# Mutating a nanobody against a DUF5082 domain-containing protein

The target is a DUF5082 domain-containing protein from *Pseudobutyrivibrio* sp. YE44.

Target sequence: MSEKSDLYDRINQCNSEIATIKTDISSMDGEITICNMKLTSITSYKTDNENYDMSVGDTWRRQLCNMAIVKQKVANQTYSDSITSCEGLITDLQNCISNAWKMVRDLEDEIRRCQDRIAQIEAEEAEAARRAAEAAASAGA

Starting nanobody, numbered sequentially like the target: QVQLVESGGGLVQAGGSLRLSCAASGFSIENGVAAWYRQAPGKEREWVAAINDDGSETKYADSVKGRFTISRDNAKNTVYLQMNSLKPEDTAVYYCYVDDIDQYWGQGTQVTVSA

All structures here are computed models, and the binding outcomes are predictions rather than measurements.

## 1. Ala50Ile and Asn52Val

The Ala50Ile/Asn52Val variant is predicted to bind far worse than the starting design, which remains the baseline. Both original CDR2 residues lie against target Met37. The variant has no reliable pose, so crowding by the branched replacements is only a guess.

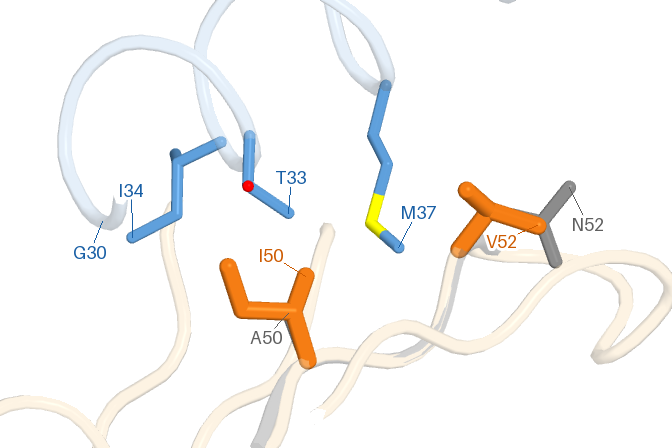
Ala50Ile and Asn52Val overlaid on the earlier pose, with old side chains gray, new ones orange, and target Gly30, Thr33, Ile34 and Met37 blue. In every panel, a dashed line is a polar contact in that particular model; only those that persist from model to model count as bonds in the text.

## 2. Asn52Tyr and Tyr97Ile

For predicted binding, Asn52Tyr with Tyr97Ile is severely detrimental. In the baseline, Asn52 meets target Met37 and CDR3's Tyr97 meets target Ile34. The variant cannot be placed with confidence, and neither mutation can be blamed alone.

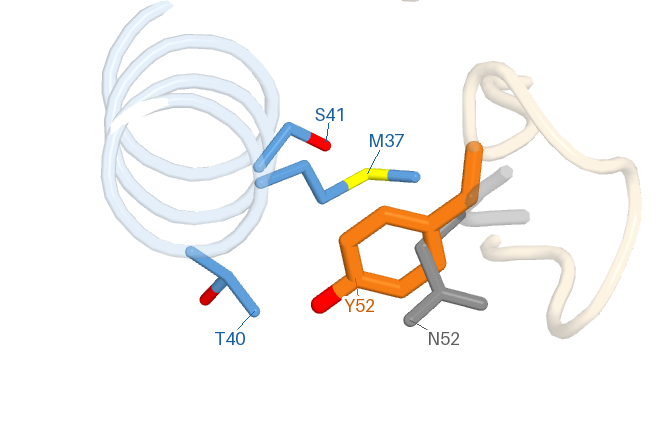
Asn52Tyr near target Met37, Thr40 and Ser41.

## 3. Thr58Ile

Checked in silico, Thr58Ile looks like a wash, so Thr58 stays. Either side chain at this CDR2 position only grazes target Met37, which probably leaves the added hydrophobic surface little to bury against.

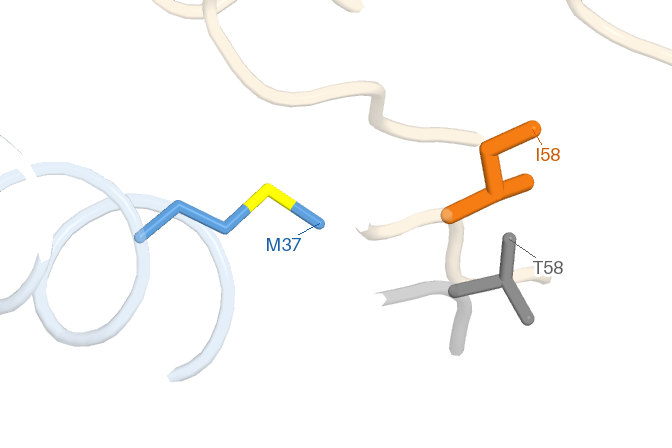
Thr58Ile near target Met37.

## 4. Tyr97Arg

Against the baseline, Tyr97Arg likely wins on predicted binding, and it is carried forward. Arginine keeps tyrosine's contact with target Ile34 and adds a salt bridge to target Glu31. The binder's Tyr37 now hydrogen-bonds to that glutamate, and its Ala35 reaches target Ile34. The charges suit each other, but the gain may instead come from removing a bulky ring and letting the neighbors settle.

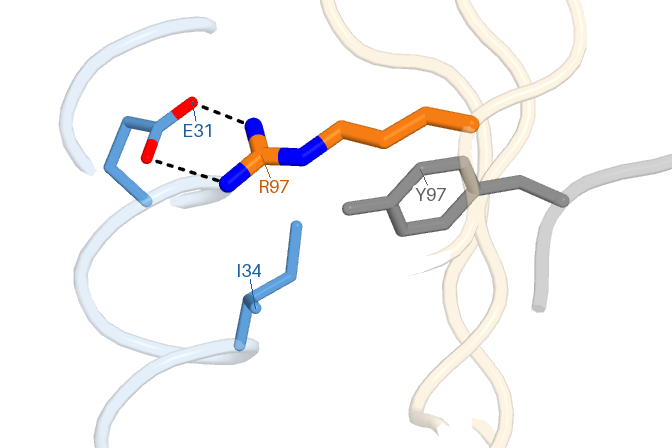
Tyr97Arg with target Glu31 and Ile34.

## 5. Ala50Tyr

The Ala50Tyr variant is expected to bind much worse. Alanine's methyl group sits against target Met37, while tyrosine yields no dependable pose. As this is the only mutation, it suggests that position 50 lacks room for a large side chain.

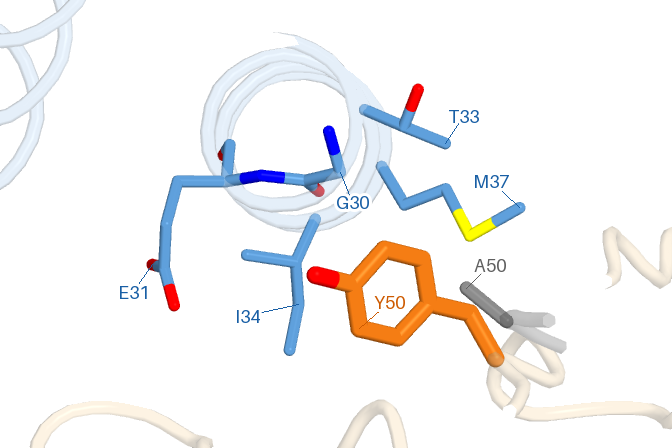
Ala50Tyr among target Gly30, Glu31, Thr33, Ile34 and Met37.

## 6. Ile51Leu and Arg97Phe

For modeled binding, Ile51Leu with Arg97Phe is detrimental. CDR2 position 51 hardly reaches target Met37 with either residue. Phe97 still meets target Ile34 but cannot form the salt bridge to target Glu31, and a new contact from binder Asp99 to target Ile34 does not compensate. The returning ring is the likelier culprit, though it is not tested alone.

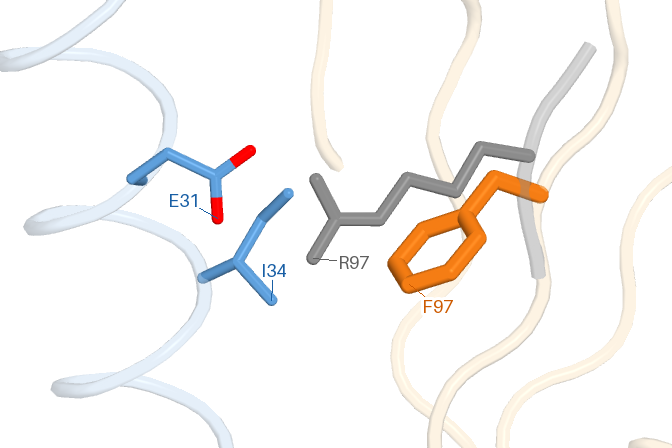
Arg97Phe with target Glu31 and Ile34.

## 7. Val33Met

In silico, Val33Met looks like a downgrade. Both side chains at this CDR1 position touch target Ile34, Met37 and Lys38, but binder Ala35 loses its contact with target Ile34. The longer methionine may hold the neighboring surfaces apart.

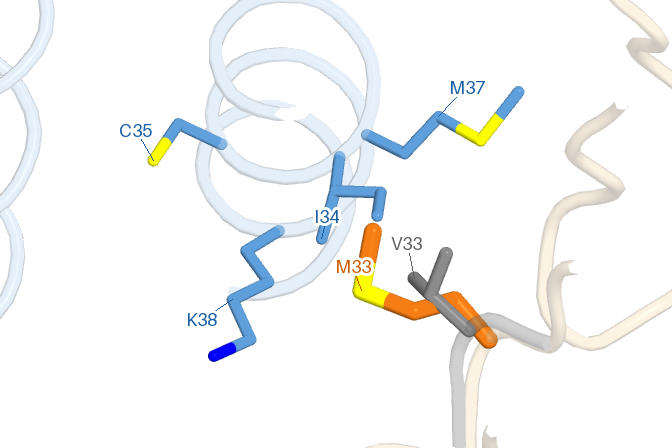
Val33Met with target Ile34, Cys35, Met37 and Lys38.

## 8. Asn31Phe and Asp100Leu

Asn31Phe with Asp100Leu likely beats the baseline on predicted binding, and both are kept. In CDR1, Asn31 only brushes target Tyr45, whereas phenylalanine rests against it. In CDR3, Asp100 has no lasting partner, whereas leucine meets target Ile42 and Tyr45 and makes a backbone hydrogen bond to target Lys38. Binder Ile101 also gains contact with target Tyr79. Together, the mutations appear to cover a hydrophobic patch that the polar originals leave unused.

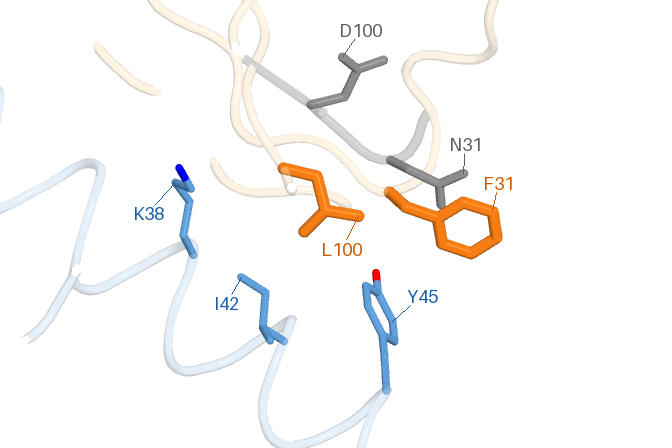
Asp100Leu and Asn31Phe with target Lys38, Ile42 and Tyr45.

## 9. Arg97Tyr and Leu100Val

The Arg97Tyr/Leu100Val variant is computed to bind far worse. Tyr97 keeps contact with target Ile34 but gives up the salt bridge, and Val100 holds none of leucine's contacts. Binder Ile101 also leaves target Thr78 and Tyr79, and binder Ala35 leaves target Ile34. Valine may be too short for the patch, with the ring at 97 adding to the cost.

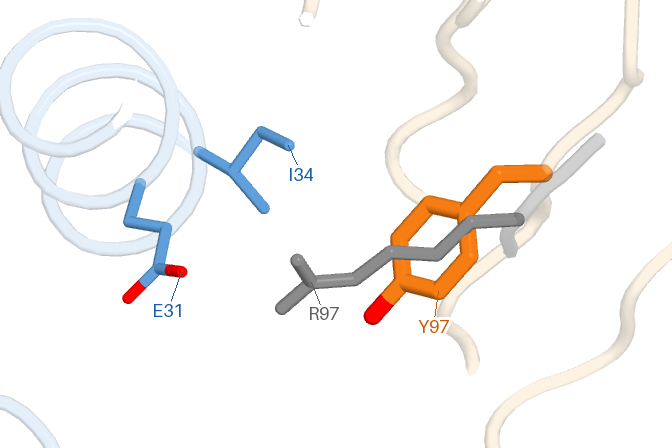
Arg97Tyr with target Glu31 and Ile34.

## 10. Arg97Ser

For predicted binding, Arg97Ser is neutral, and the baseline retains Arg97. Serine loses both the salt bridge to target Glu31 and the contact with target Ile34, while binder Tyr37 shifts its packing from that isoleucine to the glutamate. The salt bridge thus seems dispensable, suggesting that Tyr97Arg helps mainly by removing the ring.

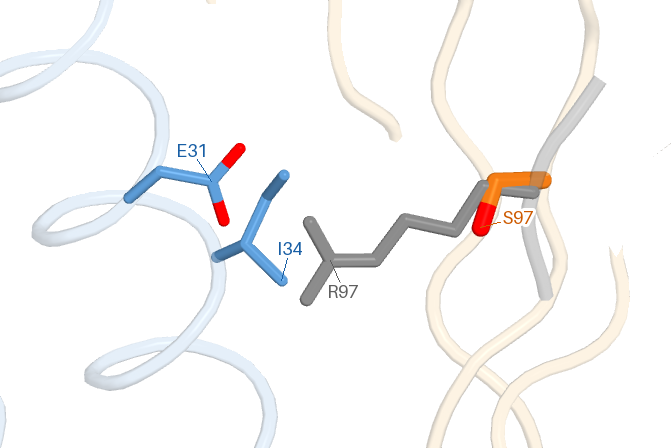
Arg97Ser with target Glu31 and Ile34.

## 11. Val33Trp and Ile101Glu

Checked in silico, Val33Trp with Ile101Glu looks like a major downgrade. The baseline's Val33 nestles among target Ile34, Met37 and Lys38, and its Ile101 lies on target Thr78 and Tyr79. No trustworthy pose emerges, but excess bulk at 33 and a charge in a hydrophobic contact at 101 are both plausible causes.

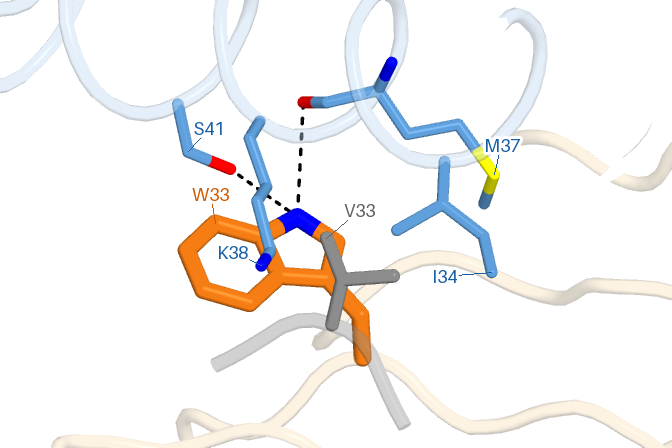
Val33Trp near target Ile34, Met37, Lys38 and Ser41.

## 12. Phe31Arg and Val33Leu

Against the baseline, Phe31Arg with Val33Leu likely loses on predicted binding. Arg31 gives up the packing against target Tyr45. Leu33 keeps valine's partners, yet the binder's Ala35, Asn52 and Ile101 lose contact with target Ile34, Met37 and Thr78, respectively. Both the missing ring and the larger residue at 33 may contribute.

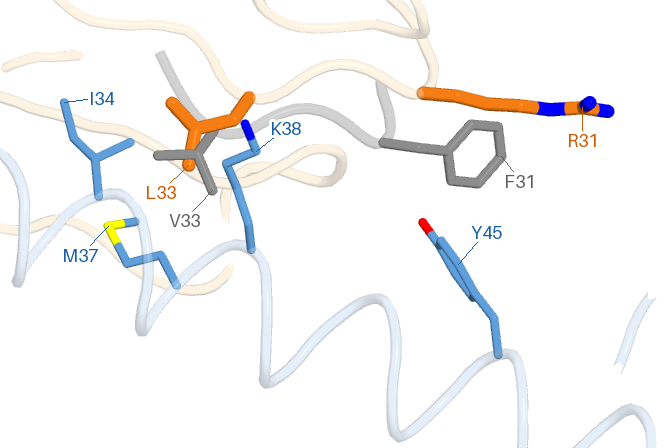
Val33Leu and Phe31Arg with target Ile34, Met37, Lys38 and Tyr45.

## 13. Lys59Ser and Asp99Gly

The Lys59Ser/Asp99Gly variant is predicted to bind better and becomes the baseline. In CDR2, Ser59 largely gives up lysine's contact with target Thr33, and in CDR3, Gly99 loses a salt bridge to target Lys38. The binder's Tyr37, Trp47 and Ala50 gain packing against target Glu31, Ser27 and Ile34, respectively, while its Tyr37 and Arg97 leave that isoleucine. The mutated residues' own contacts do not explain the gain; smaller side chains may let the nanobody reseat.

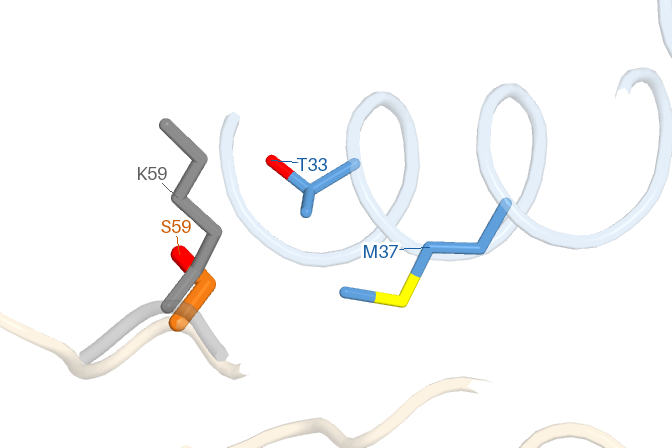
Lys59Ser near target Thr33 and Met37.

## 14. Asn52Ile and Ile101Asn

For computed binding, Asn52Ile with Ile101Asn is strongly detrimental. The baseline's Asn52 touches target Met37, and its Ile101 touches target Ile42 and Tyr79. Without a convincing pose the cause is uncertain: branching at 52 may fit poorly, or polarity at 101 may weaken hydrophobic packing.

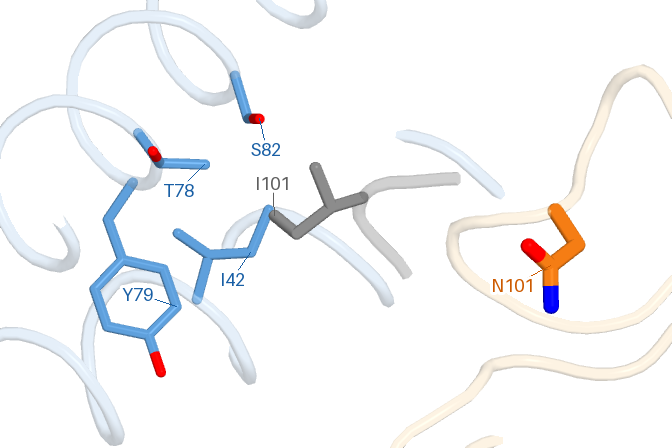
Ile101Asn overlaid on the earlier pose, with target Ile42, Thr78, Tyr79 and Ser82.

## 15. Phe31Asn and Leu100Asp

In silico, the reversions Phe31Asn and Leu100Asp look like a steep downgrade. Asn31 trades packing against target Tyr45 for a hydrogen bond. Asp100 loses target Ile42 and Tyr45 and only skims target Lys38, while binder Ile101 comes away from target Ile42 and Tyr79. A hydrogen bond apparently cannot replace hydrophobic coverage here.

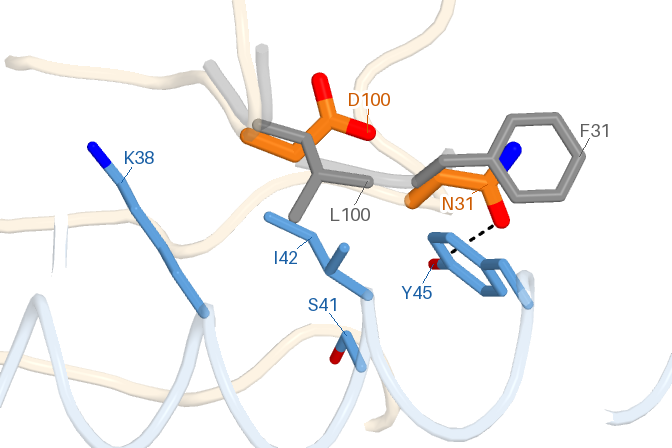
Leu100Asp and Phe31Asn with target Lys38, Ser41, Ile42 and Tyr45.

## 16. Thr58Lys and Ser59Leu

Against the baseline, Thr58Lys with Ser59Leu likely loses heavily on predicted binding. The baseline's Thr58 and Ser59 only graze target Met37, with the serine also near target Thr33. The variant has no reliable pose, and these faint contacts do not explain the loss.

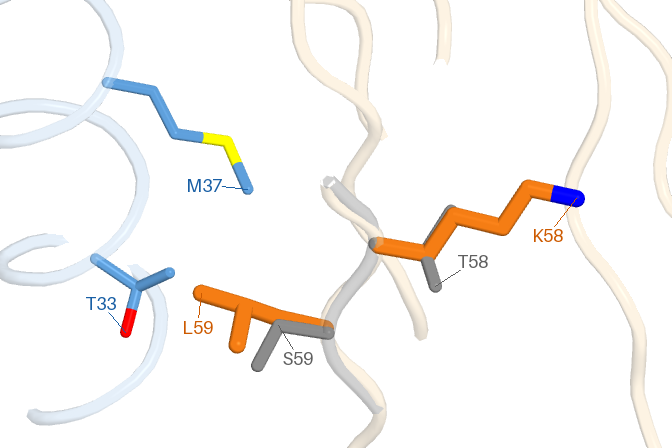
Ser59Leu and Thr58Lys overlaid on the earlier pose, with target Thr33 and Met37.

## 17. Glu57Ile and Ser59Gly

The Glu57Ile/Ser59Gly variant is expected to bind about as well, leaving the baseline unchanged. In CDR2, Ile57 lies against target Met37, which glutamate scarcely reaches, while Gly59 stays marginal. The added contact may be worth little, or the glycine may offset it.

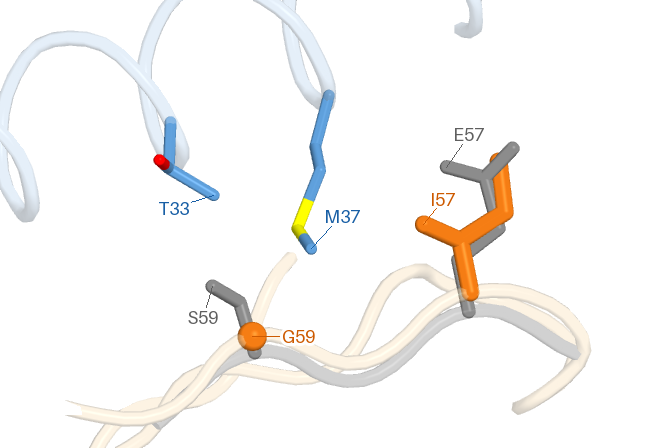
Glu57Ile and Ser59Gly near target Thr33 and Met37.

## What the predictions favor

The best design is variant 13, predicted to bind far better than the start, with moderate confidence in its modeled interface. It carries Asn31Phe, Lys59Ser, Tyr97Arg, Asp99Gly and Asp100Leu.

Final sequence: QVQLVESGGGLVQAGGSLRLSCAASGFSIEFGVAAWYRQAPGKEREWVAAINDDGSETSYADSVKGRFTISRDNAKNTVYLQMNSLKPEDTAVYYCRVGLIDQYWGQGTQVTVSA

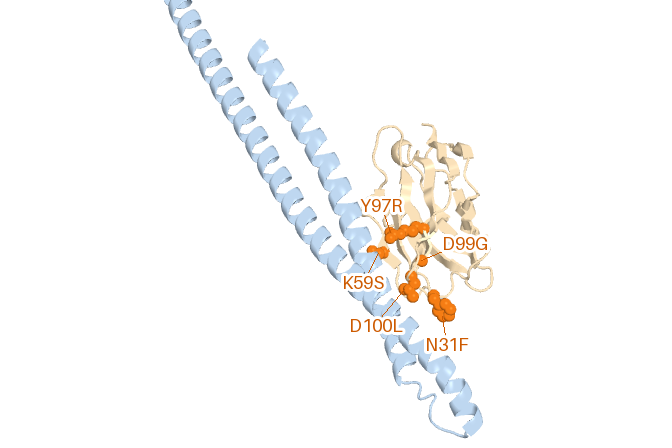
The final complex, with the target pale blue, the binder pale orange, and side chains that differ from the start as orange spheres.

On this helical target, the predictions favor hydrophobic coverage of Ile42, Tyr45 and Tyr79, supplied by the binder's Phe31, Leu100 and Ile101. Around target Ile34 and Met37, they favor compact binder residues, Val33 and Ala50. Polar contacts complete the modeled interface: the binder's Tyr37 and Arg97 engage target Glu31, its Asp53 hydrogen-bonds to target Ser41 and Tyr45, and its Gln103 to target Lys38.

At binder position 97, arginine and serine fare about equally, and small residues at 59 and 99 are favored as a pair. The predictions argue against enlarging 33 or 50 and against aromatic rings at 97. On evidence from paired mutations only, they also discourage replacing Asn52, shortening Leu100, combining Lys58 with Leu59, and placing polar or charged side chains at 31, 100 or 101.